User: How does a small protein grip a site where greasy leucines and prolines lie among positively charged lysines and arginines? The target is dihydrofolate reductase from the PVC group of bacteria, and the design is a helical minibinder of 69 residues.

Target sequence: MIAIVARSENGVIGKDGGLPWRCKGDLQFFKRTTMDRKIVVGRTTFEGLPPLKGRDIYVLTRNPDARFENATAVSNPADVPADAIICGGAAIYDLMIPQCDQLLVTTVKKAVEGDTFFNSQWLDGFEPTETIEETDEYSIVSYKRNL

Starting binder: MSISSFLSELRMLLMNIVDDETYDRLDRELDRAAARNTRAILDFLDRLAREYGDDSLDRARDIFRRLIQ

The predicted pose of the binder on its target:
């Protein structure tokens, strides 16, 4: 199970239900990583703009009666597919990163104001294993769980 | 949702809909619209919805209309 997350230099991952930066490289990476894949999002993230086409979308919610157009509701974290990519938000990362063996972390090289933050404990037990991309504006680093 | 957050989500949606060259053009057009006013952003969204005929763009336009009311 893999998690994908973008953060600012000062650890912001969201503001007012969106990303408080512009980073084309991260959007391209997210697109090519998640296209034709199973992705897991929280209800709030799913209910923003319409879901991206070309993904098999799972919405993790505590409501067992929840139903979503063009997505599969999951009420138990244990029922999340093992080959899924965890796409957030913060509460979903808190629940699911302990079950991940890889994290794909984009760091946007600017400090911004936000209301939702990368939890430094999400990286506990992980080591950086590969710099996937490095530019003046952002870096993308793969982390794998220590054995 | 703020206007800034809406624009970040719109860019994610555009990345999924159009090729890289078209995205770069639309990104610059969106920047120019945002620098003017919210009416310019709405006019941009109206043109996109008409040009691409994608239901996600129709929904995005409707969301923005509610946001600026």
């Amino acid at each position: 199970m893999i998690a994908i997350v973008a953060r600012s230099e000062n650890g912001v991952i969201g503001k007012d239900g969106g990303l408080p930066w512009r980073c084309k490289g991260d959007l391209q990476f997210f697109k090519r990583t998640t296209m034709d894949r199973k992705i897991v999002v929280g209800r709030t993230t799913f209910e923003g703009l319409p879901p991206l086409k070309g993904r098999d979308i799972y919405v993790l919610t505590r409501n067992p009666d929840a139903r979503f157009e063009n997505a599969t509701a999951v009420s138990n974290p244990a029922d999340v597919p093992a080959d899924a990519i965890i796409c957030g938000g913060a509460a979903i990362y808190d629940l699911m990163i302990p079950q991940c063996d890889q994290l794909l972390v984009t760091t946007v090289k600017k400090a911004v104001e936000g209301d939702t933050f990368f939890n430094s404990q999400w990286l506990d037990g992980f080591e950086p294993t590969e710099t996937i991309e490095e530019t003046d504006e952002y870096s993308i680093v793969s982390y794998k769980r220590n054995l | 949702m703020s206007i800034s957050s809406f624009l970040s989500e719109l860019r994610m949606l555009l990345m999924n809909i159009v090729d890289d060259e078209t995205y770069d053009r639309l990104d610059r057009e969106l920047d120019r619209a945002a620098a003017r006013n919210t009416r310019a952003i709405l006019d941009f969204l109206d043109r996109l919805a008409r040009e691409y005929g994608d239901d996600s763009l129709d929904r995005a336009r409707d969301i923005f209309r509610r946001l600026i009311q």

Reply: It has to cover the nonpolar surface while leaving the charged groups either a partner or access to water. Here the binder's first helix lies along the target's loops and leucines, and its second helix faces Arg22, Lys24 and Gln28 of the target. All structures and binding outcomes here are computed, and none has been measured. Each mutant is made from the current lead and compared with it, beginning with the starting binder.

User: What does Arg11 to Lys do in the binder's first helix?

Reply: Predicted affinity falls sharply. Arg11 rests against target Arg22 despite their like charges, whereas lysine only grazes target Leu27. The salt bridge from binder Asp27 to Arg22 also disappears. Since the charge is unchanged, arginine's flat guanidinium group may be what matters.

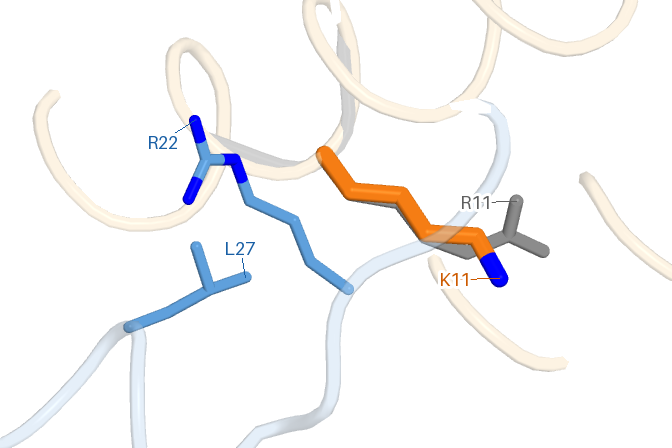
Arg11 to Lys, with the old side chain in gray, the new one in orange, and target Arg22 and Leu27 in blue. Only one of the repeated predictions is pictured each time, with dashes for its possible hydrogen bonds; the description keeps to bonds found in a majority of the models.

User: And Asp27 to Gln, in the second helix?

Reply: Computed binding goes down a long way. Asp27 forms a salt bridge with target Arg22, which a neutral amide cannot do. That loss is a plausible cause, but the mutant has no reliable predicted placement, so its contacts are unknown.

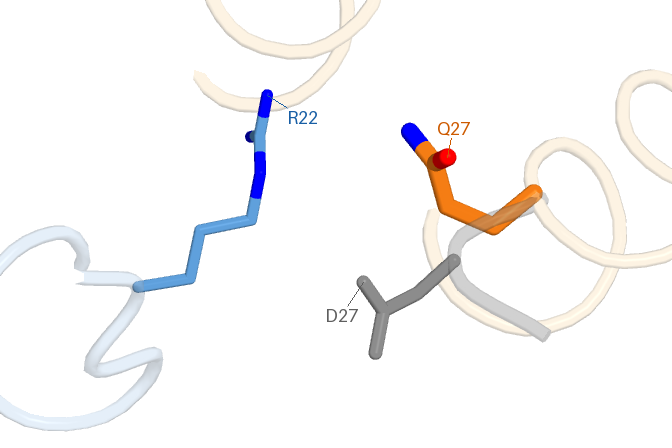
Asp27 to Gln, beside target Arg22.

User: What about Asp20 to Lys, in the same helix?

Reply: Predicted binding is much weaker. Asp20 hydrogen bonds to target Gln28, and how the mutant sits is uncertain. Putting a positive charge near target Lys24 probably adds repulsion.

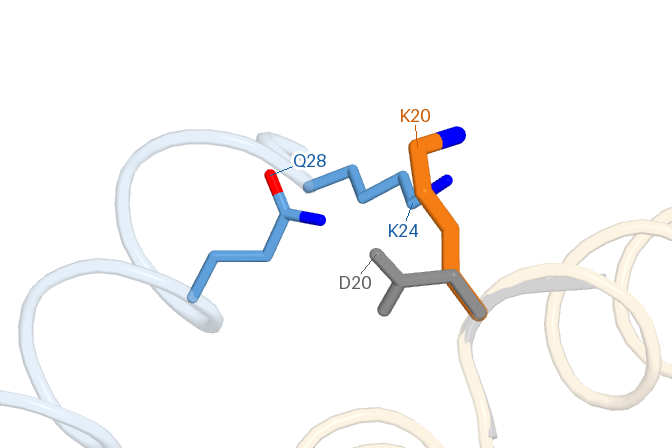
Asp20 to Lys, overlaid on the earlier design's pose, with target Lys24 and Gln28.

User: How does Tyr23 to Gln fare, one turn along?

Reply: Predicted affinity falls steeply. Tyr23 lies against target Lys24, and no dependable arrangement emerges with glutamine. An aromatic ring offers lysine's hydrocarbon stem a broad surface, which a small amide presumably cannot replace.

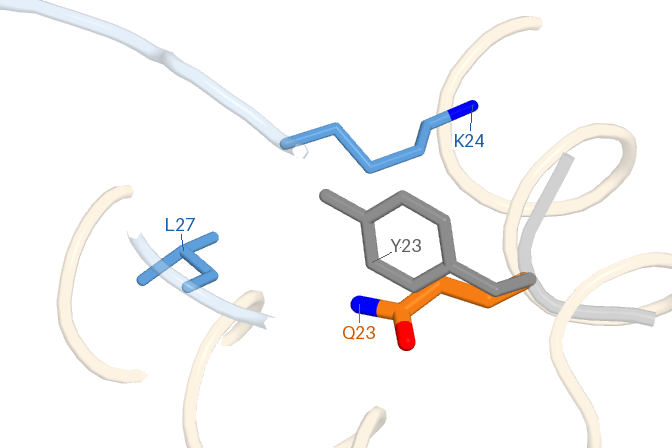
Tyr23 to Gln, near target Lys24 and Leu27.

User: Back in the first helix, what about Met15 to Ser?

Reply: Computed binding goes down. Met15 spans target Lys24, Leu27, Gln28 and Lys31. Serine keeps only the Leu27 contact and the backbone hydrogen bond to Lys31. Binder Val18 gains a backbone hydrogen bond to Lys31 and binder Tyr23 reaches Leu27, but these apparently do not make up for the lost packing.

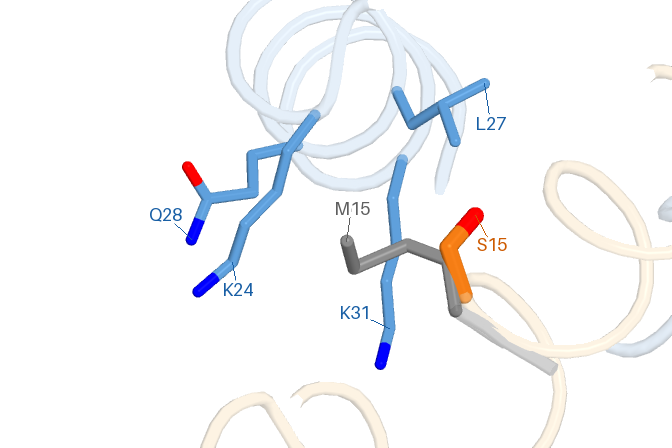
Met15 to Ser, among target Lys24, Leu27, Gln28 and Lys31.

User: What happens with Asp31 to Trp, in the second helix?

Reply: There is a large fall in predicted affinity. Tryptophan lies against target Arg22 but gives up aspartate's salt bridge to it, and binder Asp55 loses its bridge to target Lys53. This mutant alone cannot separate the cost of added bulk from that of lost charge.

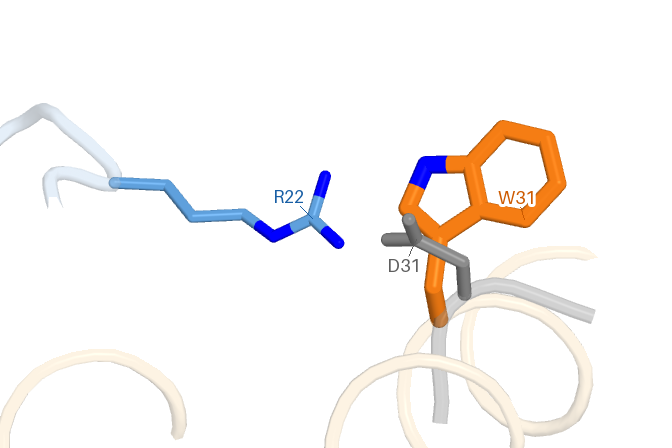
Asp31 to Trp, next to target Arg22.

User: And Met12 to Glu, in the first helix?

Reply: Predicted binding is weaker. Met12 touches target Leu27 and Leu52, while glutamate keeps only Leu27. Binder Glu9 gains a hydrogen bond to the backbone of target Leu49, but binder Asp55 loses its bridge to target Lys53. A carboxylate is costly to strip of water and probably suits these leucines poorly.

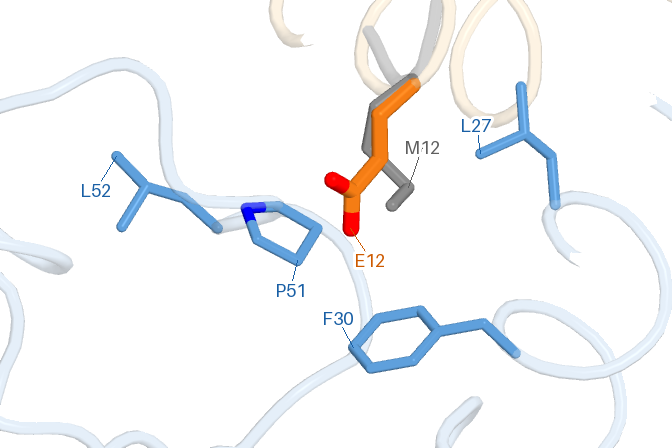
Met12 to Glu, with target Leu27, Phe30, Pro51 and Leu52.

User: What does Asn16 to Glu do, a turn further on?

Reply: Predicted affinity rises greatly, and this mutant becomes the current lead. Asparagine's hydrogen bond to target Arg55 gives way to a salt bridge, and the longer side chain also meets target Lys31 and Leu52. Charge and reach probably both help. Nearby, binder Glu9 picks up target Gly48 and Pro50, and binder Met12 picks up target Leu49, although binder Ser5 and Met15 shed some contacts.

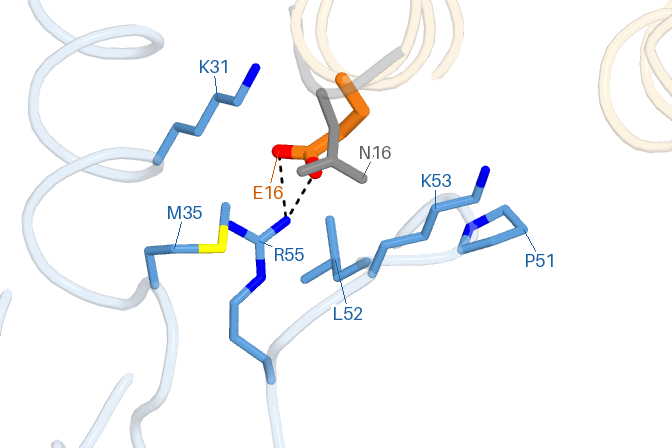
Asn16 to Glu, with target residues including Lys31, Leu52 and Arg55.

User: With Glu16 in place, what about Ser8 to Thr in the first helix?

Reply: Computed binding goes down sharply. Threonine keeps serine's hydrogen bond to the backbone of target Leu19, touches that residue, and adds a bond to the backbone of target Trp21. However, binder Ser5 loses its bond to the backbone of target Asp16 while gaining one at Lys15, and binder Glu9 leaves target Leu49 and Pro50. The extra methyl may nudge the helix out of its fit.

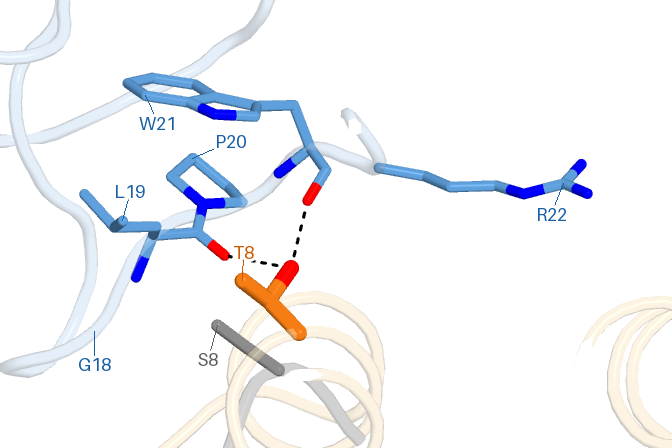
Ser8 to Thr, beside the target stretch from Gly18 to Arg22.

User: How about Arg11 to Glu?

Reply: Predicted binding is far weaker. Glutamate stays against target Arg22 and turns a like-charge pairing into a salt bridge, which looks favorable locally. Yet binder Ser5 loses its bond to the backbone of target Asp16, and binder Glu9 loses target Leu49 and Pro50. Together with the lysine result, this suggests that arginine itself helps seat the helix.

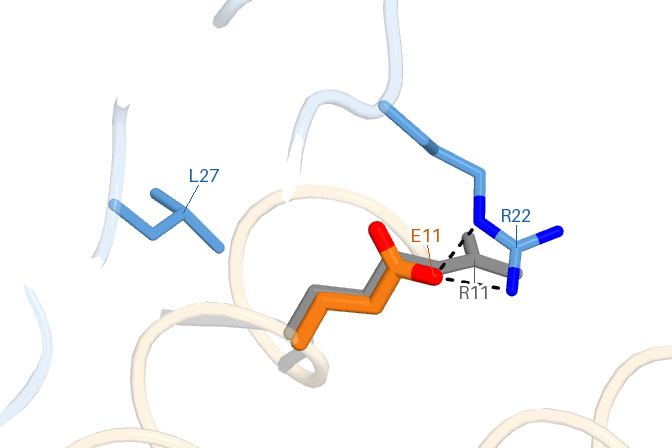
Arg11 to Glu, near target Arg22 and Leu27.

User: What comes of Met12 to Thr?

Reply: Predicted affinity falls. In the current lead, Met12 reaches target Leu27, Leu49 and Pro50. Threonine touches only Pro50, though binder Met15 regains target Lys24. Like the glutamate mutant, this points to a need for a long nonpolar side chain.

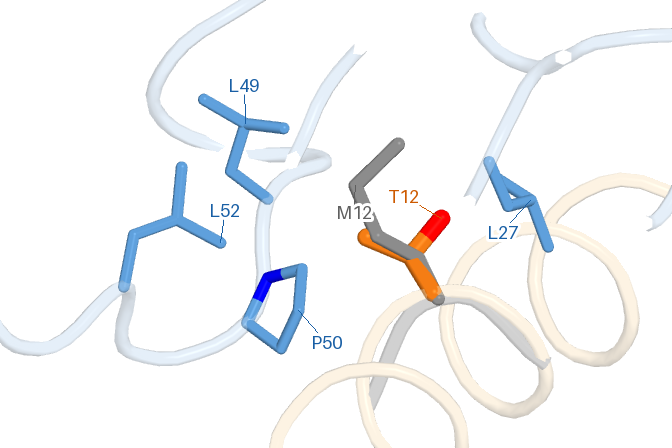
Met12 to Thr, among target Leu27, Leu49, Pro50 and Leu52.

User: And Tyr23 to Glu, in the second helix?

Reply: Computed binding goes down heavily. The ring that covers target Lys24 is gone, and the mutant cannot be placed with confidence. Glutamate could in principle pair with lysine, but both replacements here suggest that the ring's surface is worth more.

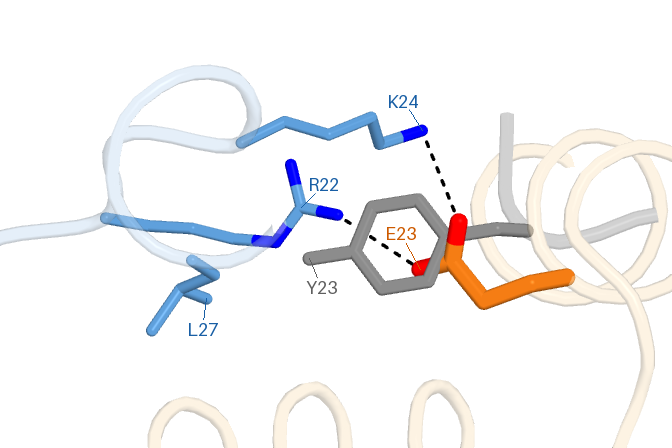
Tyr23 to Glu, with target Arg22, Lys24 and Leu27.

User: What does Glu16 to Asp do in the binder's first helix?

Reply: It makes predicted binding weaker. Aspartate keeps the salt bridge to target Arg55 but no longer touches target Lys31 or Leu52. The binder shifts, rearranging its hydrogen bonds to the target's backbone, and its Glu9 and Met12 lose target Gly48 and Leu49 respectively. With the charge the same, glutamate's extra methylene seems to supply useful reach.

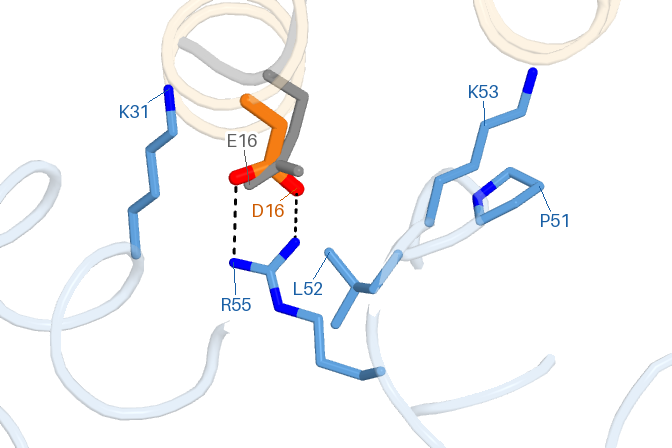
Glu16 to Asp, with target residues including Lys31, Leu52 and Arg55.

User: How does Asp24 to Tyr fare in the second helix?

Reply: Predicted affinity falls a great deal. Binder Asp24 forms a salt bridge with target Lys24, and tyrosine removes that charge while adding bulk. Either could be responsible, as the mutant's modelled position is too uncertain to interpret.

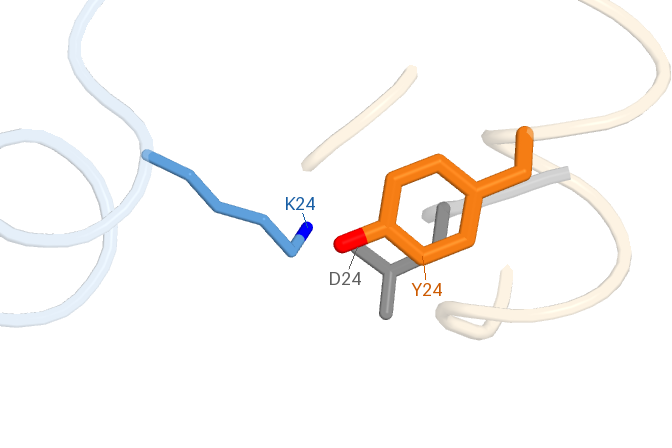
Binder Asp24 to Tyr, beside target Lys24.

User: What about Glu9 to Tyr, in the first helix?

Reply: Computed binding goes up, so the current lead now carries Tyr9 as well as Glu16. Old and new side chains both lie on target Gly48, Leu49 and Pro50, so the contacts alone do not explain the gain. A ring may cover this largely nonpolar patch better than a carboxylate does, and aromatic rings often pair well with proline.

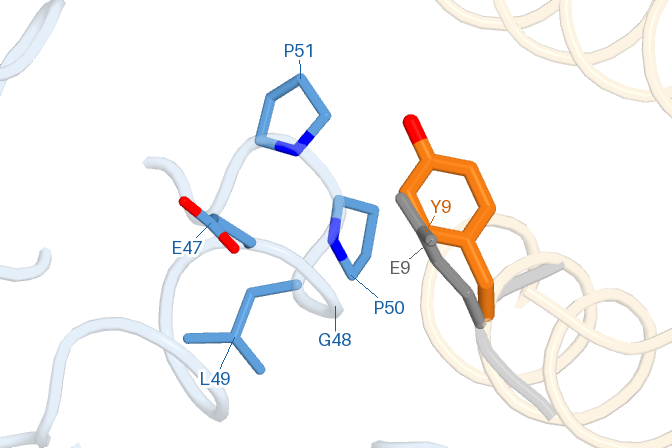
Glu9 to Tyr, along the target stretch from Glu47 to Pro51.

User: And Asp46 to Asn, in the third helix?

Reply: Predicted binding is essentially unchanged, and the edit is not kept. Neither residue makes a lasting contact with the target, which probably explains why removing this charge matters little.

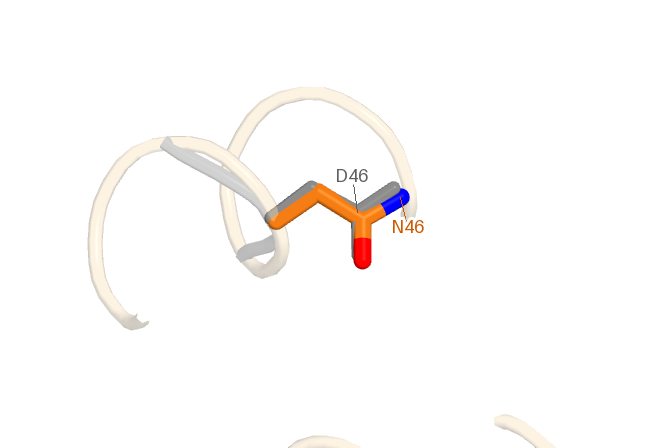
Asp46 to Asn, with no target residue near enough to draw.

User: What happens with Asp31 to Thr, in the second helix?

Reply: Predicted affinity holds about level, and the current lead keeps Asp31. Threonine replaces the salt bridge and packing against target Arg22 with a hydrogen bond. The charge therefore seems dispensable here, and tryptophan's penalty more likely comes from its size or the lack of a polar link to Arg22.

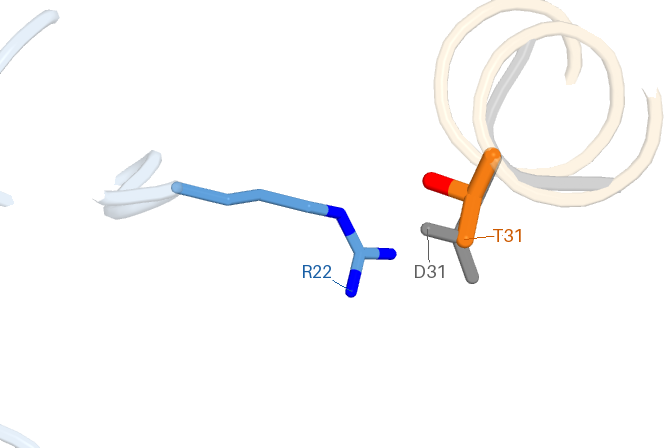
Asp31 to Thr, next to target Arg22.

User: Which design comes out best overall?

Reply: It is the one combining Asn16 to Glu with Glu9 to Tyr. Its predicted binding is far stronger than the starting binder's, and its interface is modelled with confidence.

Final binder: MSISSFLSYLRMLLMEIVDDETYDRLDRELDRAAARNTRAILDFLDRLAREYGDDSLDRARDIFRRLIQ

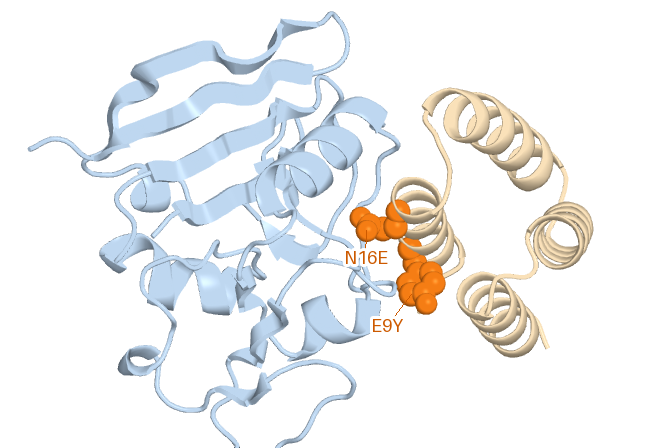
The whole final complex, with the target in pale blue, the binder in pale orange, and the changed side chains, Tyr9 and Glu16, as orange spheres.

User: So what does this target want from a binder?

Reply: On the first helix, the predictions favor side chains with reach and nonpolar surface. Binder Tyr9 covers target Gly48 through Pro50, while binder Met12 and Met15 share target Leu27 and extend toward Leu52 and Kys31's stem respectively. Binder Glu16 pairs with target Arg55 and is long enough to touch Leu52. The predictions also favor a small serine at binder position 8, against the backbone of target Leu19, and arginine at position 11, against target Arg22.

On the second helix, they favor acids facing the target's positive charges: binder Asp20 and Asp24 toward Lys24, with Asp20 also bonding to target Gln28, and binder Asp27 toward Arg22. Binder Tyr23 adds a ring against Lys24. Position 31 does about as well with either small polar residue, aspartate or threonine.

The predictions argue against shortening the methionines or Glu16, putting a charge among the leucines, removing the Tyr23 ring or the acids at 20, 24 and 27, and introducing a branch at 8 or a large ring at 31. A new hydrogen bond or salt bridge can still come with weaker predicted binding when contacts elsewhere along the helix are lost.